Side-chain replacements in a nanobody designed against RsfS

The target is the ribosomal silencing factor RsfS from Spirochaetota.

Target sequence: MEKLISDLVSLINEKSGENLKVYDVSEITTITKFVFIVTANSNIHAQSLTKYVTDALLENNYGQYLMSKNVETNNPWILVDASDIIFHIFEAESREFYNLEKLYIRGTCLV

Starting nanobody, numbered sequentially along the chain: DVQLVESGGGSVQAGGSLRLSCAASGRTRGIYLMAWFRQAPGKEREFVVAILRITGLTSYADSVKGRFTISVDNAKDTVYLQMNSLKPEDTAVYYCAAIVRQPGSYSLREYWGLGTQVTVSS

Computed backbone of the complex, before any changes:
Amino acid sequence: MEKLISDLVSLINEKSGENLKVYDVSEITTITKFVFIVTANSNIHAQSLTKYVTDALLENNYGQYLMSKNVETNNPWILVDASDIIFHIFEAESREFYNLEKLYIRGTCLV
Amino acid sequence: DVQLVESGGGSVQAGGSLRLSCAASGRTRGIYLMAWFRQAPGKEREFVVAILRITGLTSYADSVKGRFTISVDNAKDTVYLQMNSLKPEDTAVYYCAAIVRQPGSYSLREYWGLGTQVTVSS
């Protein structure tokens, strides 16, 4: 798990994800363990990040949580839910509007 | 699709309390998050509070923290906003929002209620 989280952080940074935050929430909920929040600079970038993340999850035996799902054009909020690992991919304006990071502030910030 | 109906708005003197309700209907199993926003005359709609439906994790705007409490009744698909120690600056139309998962998509969609007026007089 630690290696996978580290590899995902490296991947997102390599693909120019902005303002990446990763929370360990295992001490505040039993529903999930790690929450990634990242800003994309455009809808095309958000789609690309989603594909990189889902491909990496598939290669690490999380395929049962992943389906042949699309990302809608011009959608400001993408959720990839792989049970123990959740990704929120936002365009910047939507990230501020929903104030999502405060949901996880009581967890442990890893990045 | 999800429909949201707010209720419980009204007028109250500063220092008073109100309790808002938001009842969801339709495809409610897809609801990921429910939230309250508010809009005062001449201002942009602003975030008040959100709750993740399944985990129960909450987020509050700094201006309402300690005075407002959100809760959820998953059996009724209803969220409540208990508003205590109300101030004139809390005067606004309060909107309920639901952020909903879509079948076959990683994209979330948002749905809004029509709002309920809260007026706090000094």
């Amino acid at each position: 798990m630690e290696k996978l989280i580290s590899d995902l952080v490296s991947l997102i940074n390599e693909k120019s994800g902005e303002n990446l935050k990763v929370y360990d929430v295992s001490e505040i909920t039993t529903i999930t363990k790690f929450v990634f929040i990242v800003t994309a600079n455009s809808n095309i970038h958000a789609q690309s990040l989603t594909k990189y993340v889902t491909d990496a999850l598939l290669e690490n035996n999380y395929g049962q949580y992943l389906m042949s799902k699309n990302v809608e054009t011009n959608n400001p909020w993408i959720l990839v839910d792989a049970s123990d690992i959740i990704f929120h991919i936002f365009e910047a304006e939507s990230r501020e509007f929903y104030n999502l990071e405060k949901l996880y502030i009581r967890g442990t910030c890893l990045v | 699709d999800v429909q949201l109906v707010e209720s419980g708005g009204g007028s109250v003197q500063a220092g008073g309390s109100l309790r808002l309700s938001c009842a969801a209907s339709g495809r409610t199993r897809g609801i990921y998050l429910m939230a309250w926003f508010r809009q005062a005359p001449g201002k942009e709609r602003e975030f008040v509070v959100a709750i993740l439906r399944i985990t129960g994790l909450t987020s509050y705007a700094d201006s309402v923290k300690g005075r407002f409490t959100i809760s959820v009744d998953n059996a009724k698909d209803t969220v409540y906003l208990q508003m205590n120690s109300l101030k004139p600056e809390d005067t606004a139309v309060y909107y309920c929002a639901a952020i909903v998962r879509q079948p076959g998509s990683y994209s979330l969609r948002e749905y809004w209620g029509l709002g309920t007026q809260v007026t706090v007089s000094s």

Every structure and outcome here reflects a computed prediction of the interface, and none is a laboratory measurement.

The first trial, with the starting binder as the template, makes the replacement R109K in CDR3, where the arginine forms a salt bridge with target E72. With R109K, predicted binding holds steady. The lysine finds no lasting partner, which suggests that the bridge contributes little. The template changes only upon an improvement, so it stays.

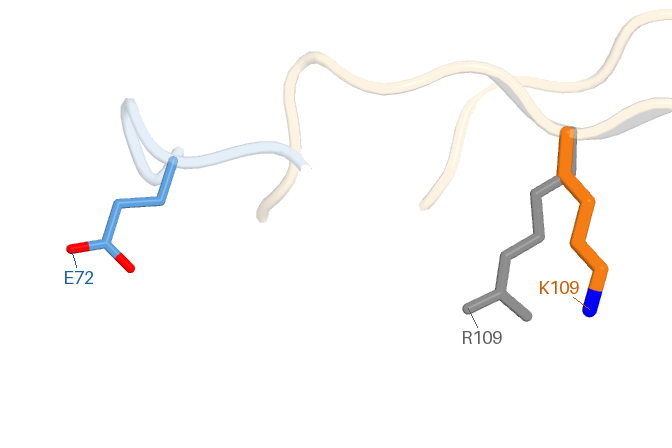
R109K beside target E72, with the old side chain in gray, the new one in orange and the target in blue. In every panel, a dashed line is a polar contact in that particular model; only those that persist from model to model count as bonds in the text.

Trial 2 combines S107G and L108I in CDR3. The serine touches target E72 and N75 and hydrogen bonds to the E72 backbone, while the leucine lies against target W77 and L79, its backbone bonded to N75 and W77. For predicted binding, the pair is harmful. Isoleucine keeps the W77 and L79 contacts, but the bonds to E72 and N75 disappear, as does the salt bridge of binder R109. The loop probably loosens, though neither replacement can be blamed alone.

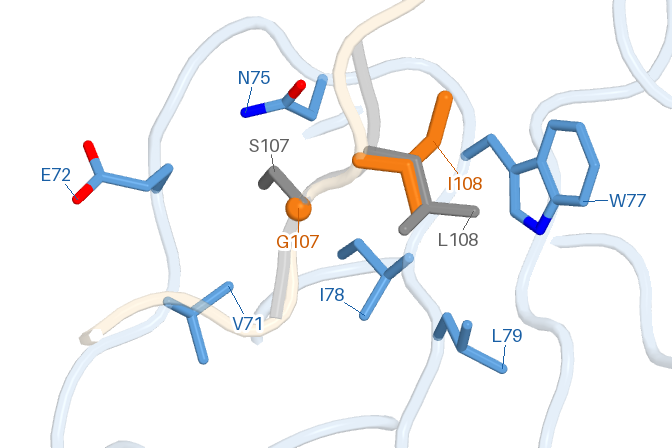
S107G and L108I near target E72, N75, W77 and L79.

Trial 3 pairs L52I and T58F in CDR2. The leucine rests on target L103 and Y104, and the threonine only grazes target K102 and L103. Introduced together, they give a predicted affinity that is conserved. Isoleucine makes the same hydrophobic contacts, and phenylalanine remains peripheral, so the interface apparently changes little.

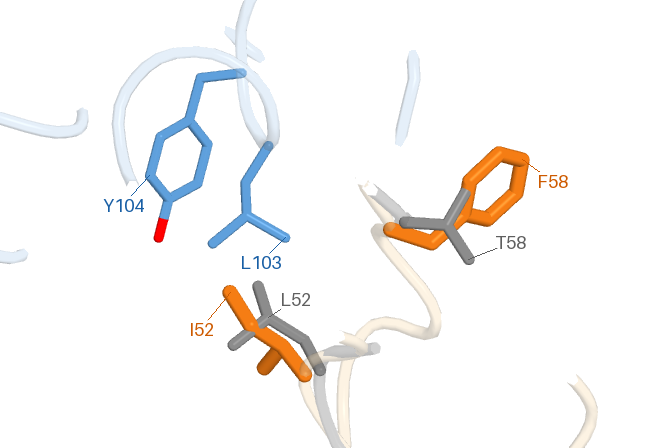
L52I and T58F with target L103 and Y104.

Trial 4 tests Y32N in CDR1, where the tyrosine lies against target L79 and H88 and hydrogen bonds to the latter. The predicted verdict is a severely impaired binder. Asparagine scarcely reaches L79 and loses H88, probably because a short polar side chain cannot cover the surface that the ring does.

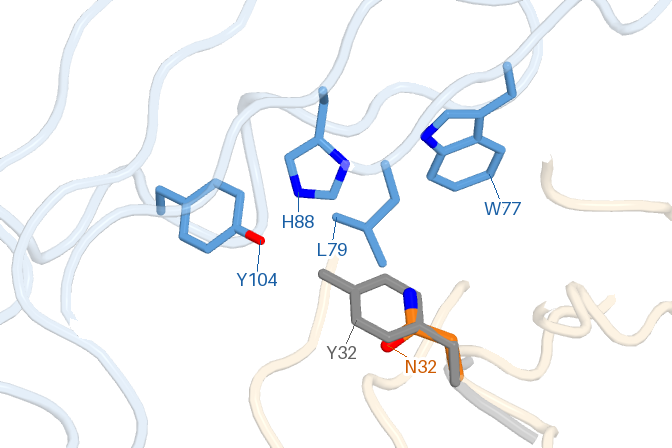
Y32N with target W77, L79, H88 and Y104.

Trial 5 makes S59R in CDR2, at a serine nestled against target K102 and L103. Owing to S59R, the modelled complex weakens greatly. No reliable binding arrangement emerges, so the new contacts are unknown. A long, positive side chain might both crowd the site and repel K102.

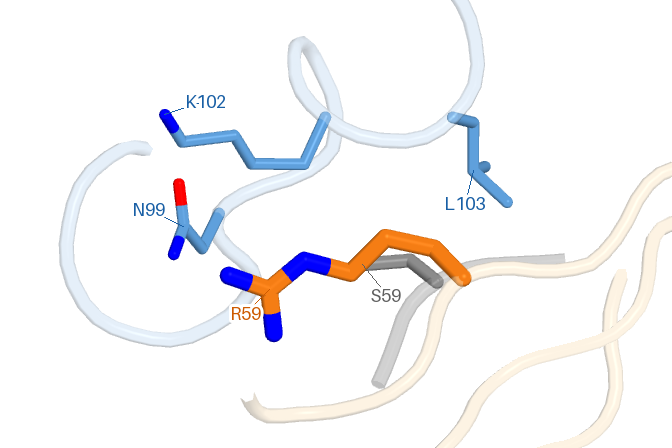
S59R with target N99, K102 and L103.

Trial 6 returns to the tyrosine that meets target L79 and H88, with Y32F. With this replacement, predicted binding is about unchanged. Phenylalanine retains both contacts without the hydrogen bond, implying that the ring matters more than the hydroxyl.

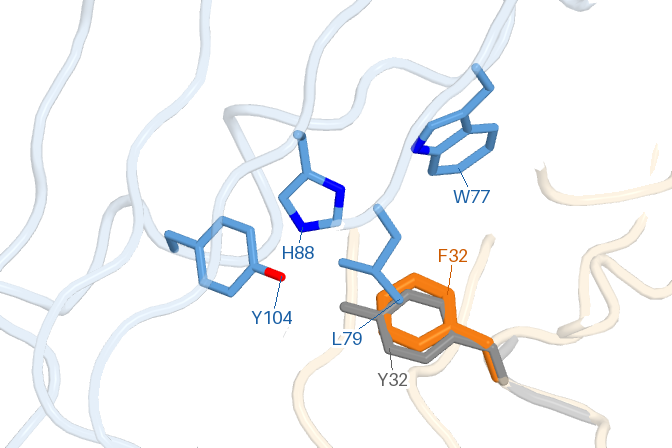
Y32F with target W77, L79, H88 and Y104.

Trial 7 places Y32E at the same site, over target L79 and H88. The replacement is detrimental to predicted binding, though less so than asparagine. Glutamate loses H88 but still lies against L79, so its longer chain may recover part of the ring's contact.

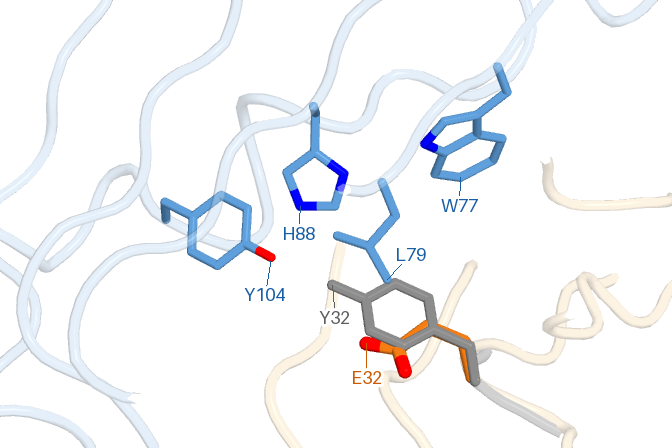
Y32E with target W77, L79, H88 and Y104.

Trial 8 applies L52R to the CDR2 leucine resting on target L103 and Y104. Introduced into the binder, it gives a predicted affinity that is compromised. Arginine leaves Y104 and merely brushes L103. This hydrophobic patch seems to suit leucine or isoleucine better than a long, charged side chain.

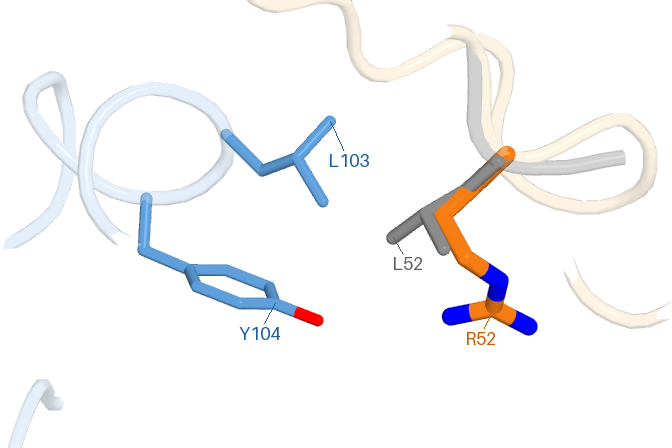
L52R with target L103 and Y104.

Trial 9 makes Y32V, again exchanging the ring that contacts target L79 and H88. The variant is predicted to be a much poorer binder. Valine hardly meets L79 and misses H88, so hydrophobicity appears insufficient without the reach of a ring.

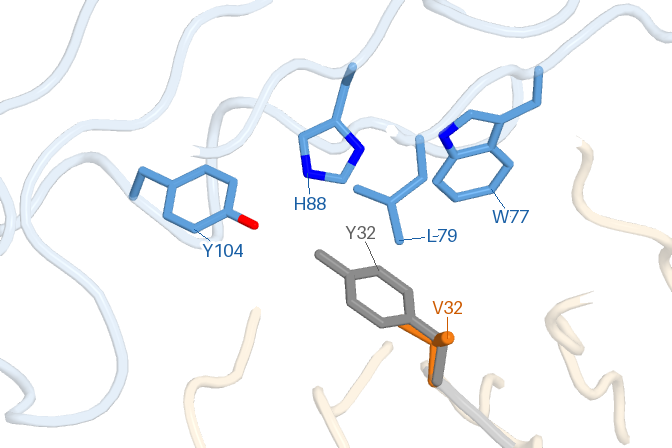
Y32V with target W77, L79, H88 and Y104.

Trial 10 combines S105H and Y106R in CDR3. The serine hydrogen bonds to the backbone of target N70. The tyrosine sits among target T50, T54, K69, V71, L79 and V80, with backbone bonds to N70 and L79. Owing to the pair, the modelled complex weakens sharply, and no dependable placement of the binder is found. Putting a charge in the tyrosine's largely uncharged pocket is a plausible cause, but the two effects cannot be separated.

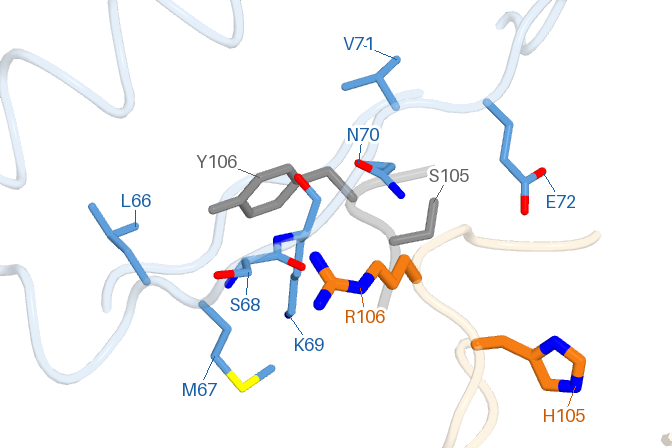
S105H and Y106R, laid onto the template's pose, beside target residues L66 to E72.

Trial 11 joins T55S in CDR2 with R101K in CDR3. The threonine touches target I31, and the arginine forms a salt bridge with target D81. With both replacements, predicted binding improves, and the variant becomes the template. Serine still touches I31, while lysine keeps the bridge and also lies against target L79. That added contact may help, although neither replacement is tested alone.

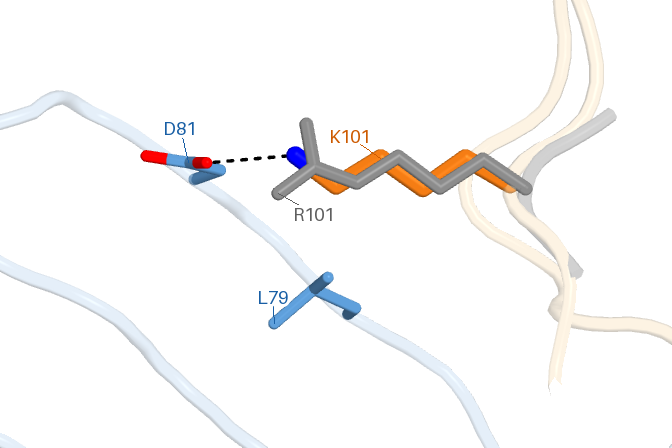
R101K with target L79 and D81.

Trial 12 makes L57P in CDR2 of the new template, where the leucine contacts target I28 and Y104. For predicted binding, L57P is unfavorable. Proline gives up both partners and only skims target T29 and L103. It probably lacks the reach of leucine and may also constrain the backbone.

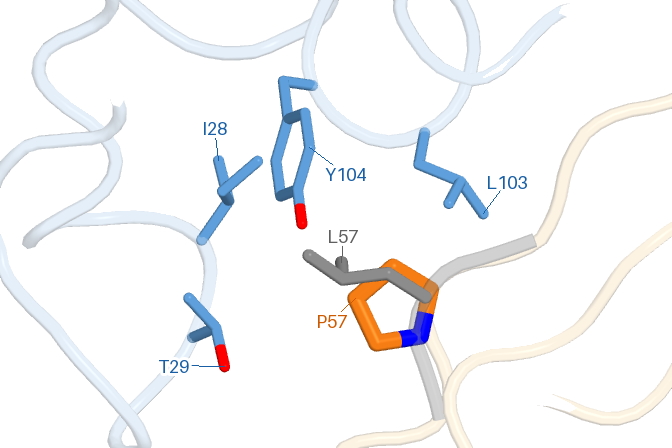
L57P with target I28, T29, L103 and Y104.

Trial 13 tests L108M at the CDR3 leucine that lies against target W77 and L79 and bonds through its backbone to N75 and W77. The resulting affinity is predicted to be similar. Methionine preserves all these interactions, as suits a flexible hydrophobic side chain of comparable size.

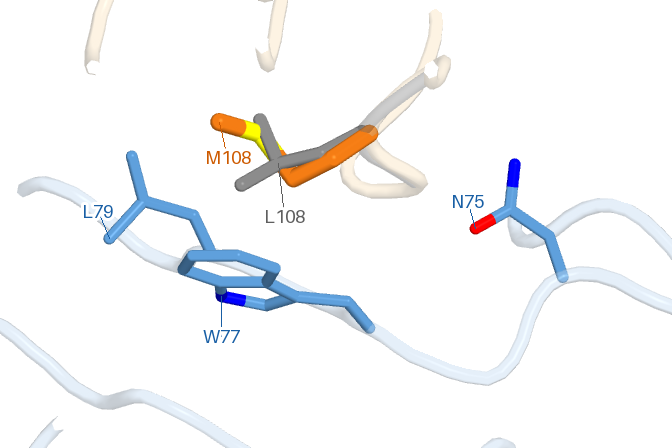
L108M with target N75, W77 and L79.

Trial 14 makes L33Y in CDR1, where the leucine makes only marginal contact with target W77, L100 and L103. The predicted verdict is an improved binder, which becomes the template. Tyrosine fits against all three and target Y98, and hydrogen bonds to the Y98 backbone. The ring probably fills a hydrophobic hollow that leucine leaves partly empty. The gain comes despite lost hydrogen bonds from binder Y32 to target H88 and from binder L108 to target N75, which binder S107 now bonds instead.

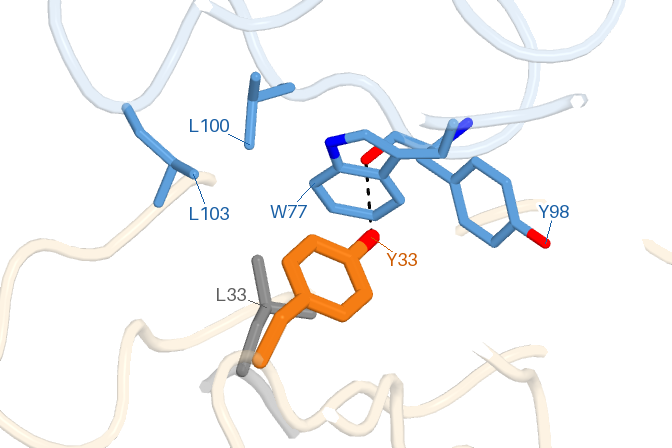
L33Y with target W77, Y98, L100 and L103.

Trial 15 repeats R109K on this template, whose arginine still pairs with target E72. The modelled complex stays about as stable as before. Lysine again has no persistent contact, and binder S105 now hydrogen bonds to E72, supporting the view that the bridge is dispensable.

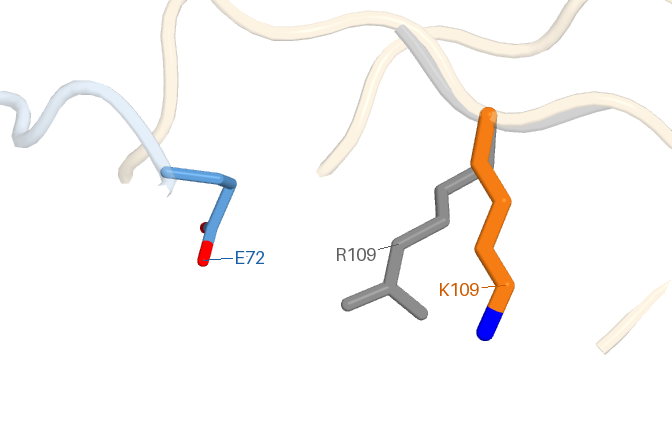
R109K beside target E72.

Trial 16 makes Y106Q in CDR3. In this template the tyrosine contacts target T50, T54, V71, L79 and V80 and hydrogen bonds to the backbones of M67 and L79. With Y106Q, predicted binding weakens severely. Glutamine lies against target S68 and makes backbone bonds to S68, N70 and L79, but the pocket contacts vanish, along with the backbone bond between binder L108 and target W77. New polar bonds apparently cannot substitute for a ring that anchors the loop.

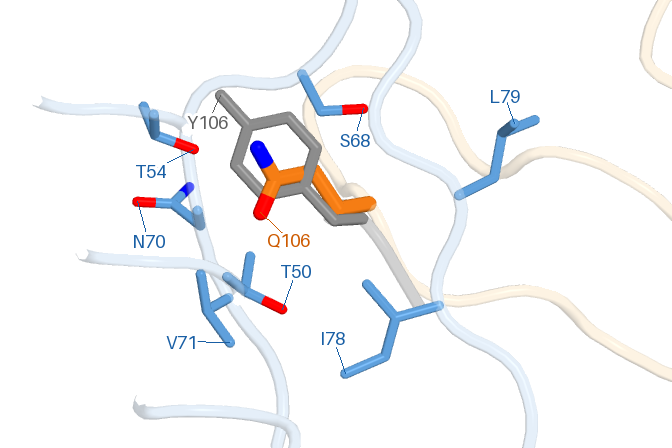
Y106Q with target T50, T54, S68, N70, V71 and L79.

Trial 17 applies P103A to a CDR3 proline without a consistent target partner. For predicted binding, the replacement is inconsequential. Alanine likewise stays clear of the target, suggesting that the loop does not need proline's rigidity here.

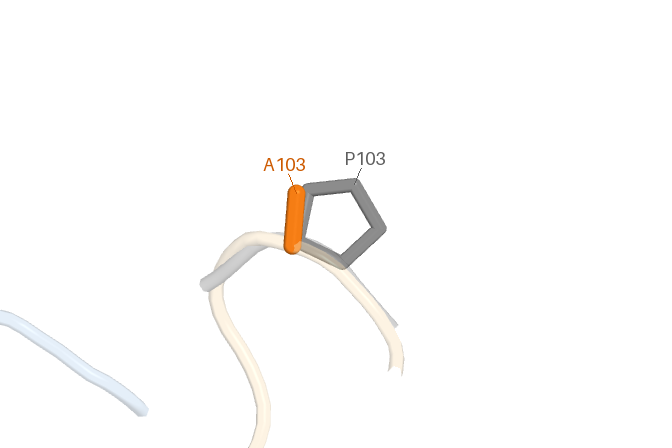
P103A, with no target residue close enough to be drawn.

Trial 18 tests S105R in CDR3, where the serine now only skirts target M67 and K69 to E72. Introduced into the binder, S105R leaves predicted affinity essentially the same. Arginine lies against E72 and forms a salt bridge with it, while binder S107 and R109 lose their interactions with that residue. One set of contacts seems simply to be traded for another.

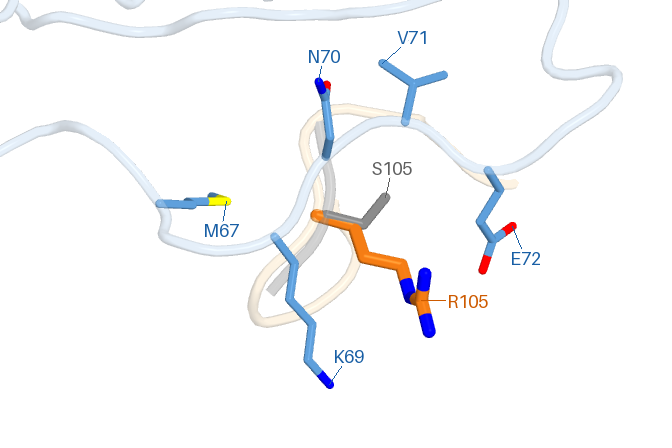
S105R with target M67, K69, N70, V71 and E72.

The best design overall is the template from trial 14, which carries L33Y, T55S and R101K. It is predicted to bind far better than the starting nanobody, and its interface is modelled with confidence.

Final sequence: DVQLVESGGGSVQAGGSLRLSCAASGRTRGIYYMAWFRQAPGKEREFVVAILRISGLTSYADSVKGRFTISVDNAKDTVYLQMNSLKPEDTAVYYCAAIVKQPGSYSLREYWGLGTQVTVSS

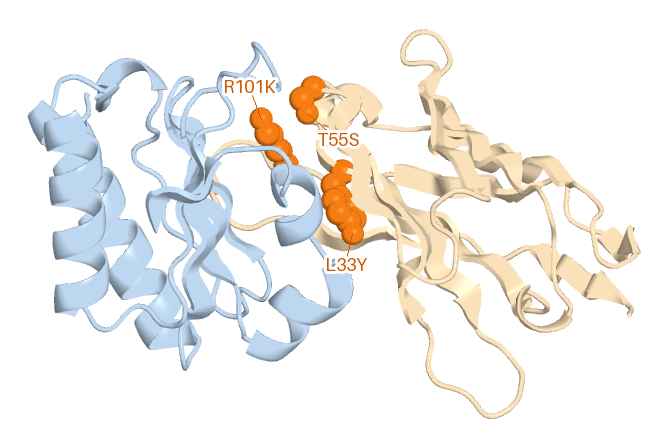
The final complex, with the target in pale blue, the binder in pale orange and the side chains that differ from the start as orange spheres.

Against RsfS, the predictions favor three aromatic anchors on the binder. Position 32 needs a ring, either tyrosine or phenylalanine, over target L79 and H88. Tyrosine at 33 fills the space among target W77, Y98, L100 and L103, and tyrosine at 106 occupies the pocket around target T50, T54, V71, L79 and V80. Aliphatic side chains support them: leucine or isoleucine at 52 for target L103 and Y104, leucine at 57 for target I28 and Y104, and leucine or methionine at 108 for target W77 and L79. Binder framework residues F37, F47 and W112 cover target F97 and Y98, but their importance is untested.

The predictions also favor serine at 59 and lysine at 101, facing target D81, though the lysine is supported only together with serine at 55. Binder positions 103 and 109 appear tolerant, and salt bridges to target E72 bring no evident gain. The changes to avoid are loss of the ring at 32 or 106, arginine at 52 or 59, proline at 57, and glycine at 107 combined with isoleucine at 108.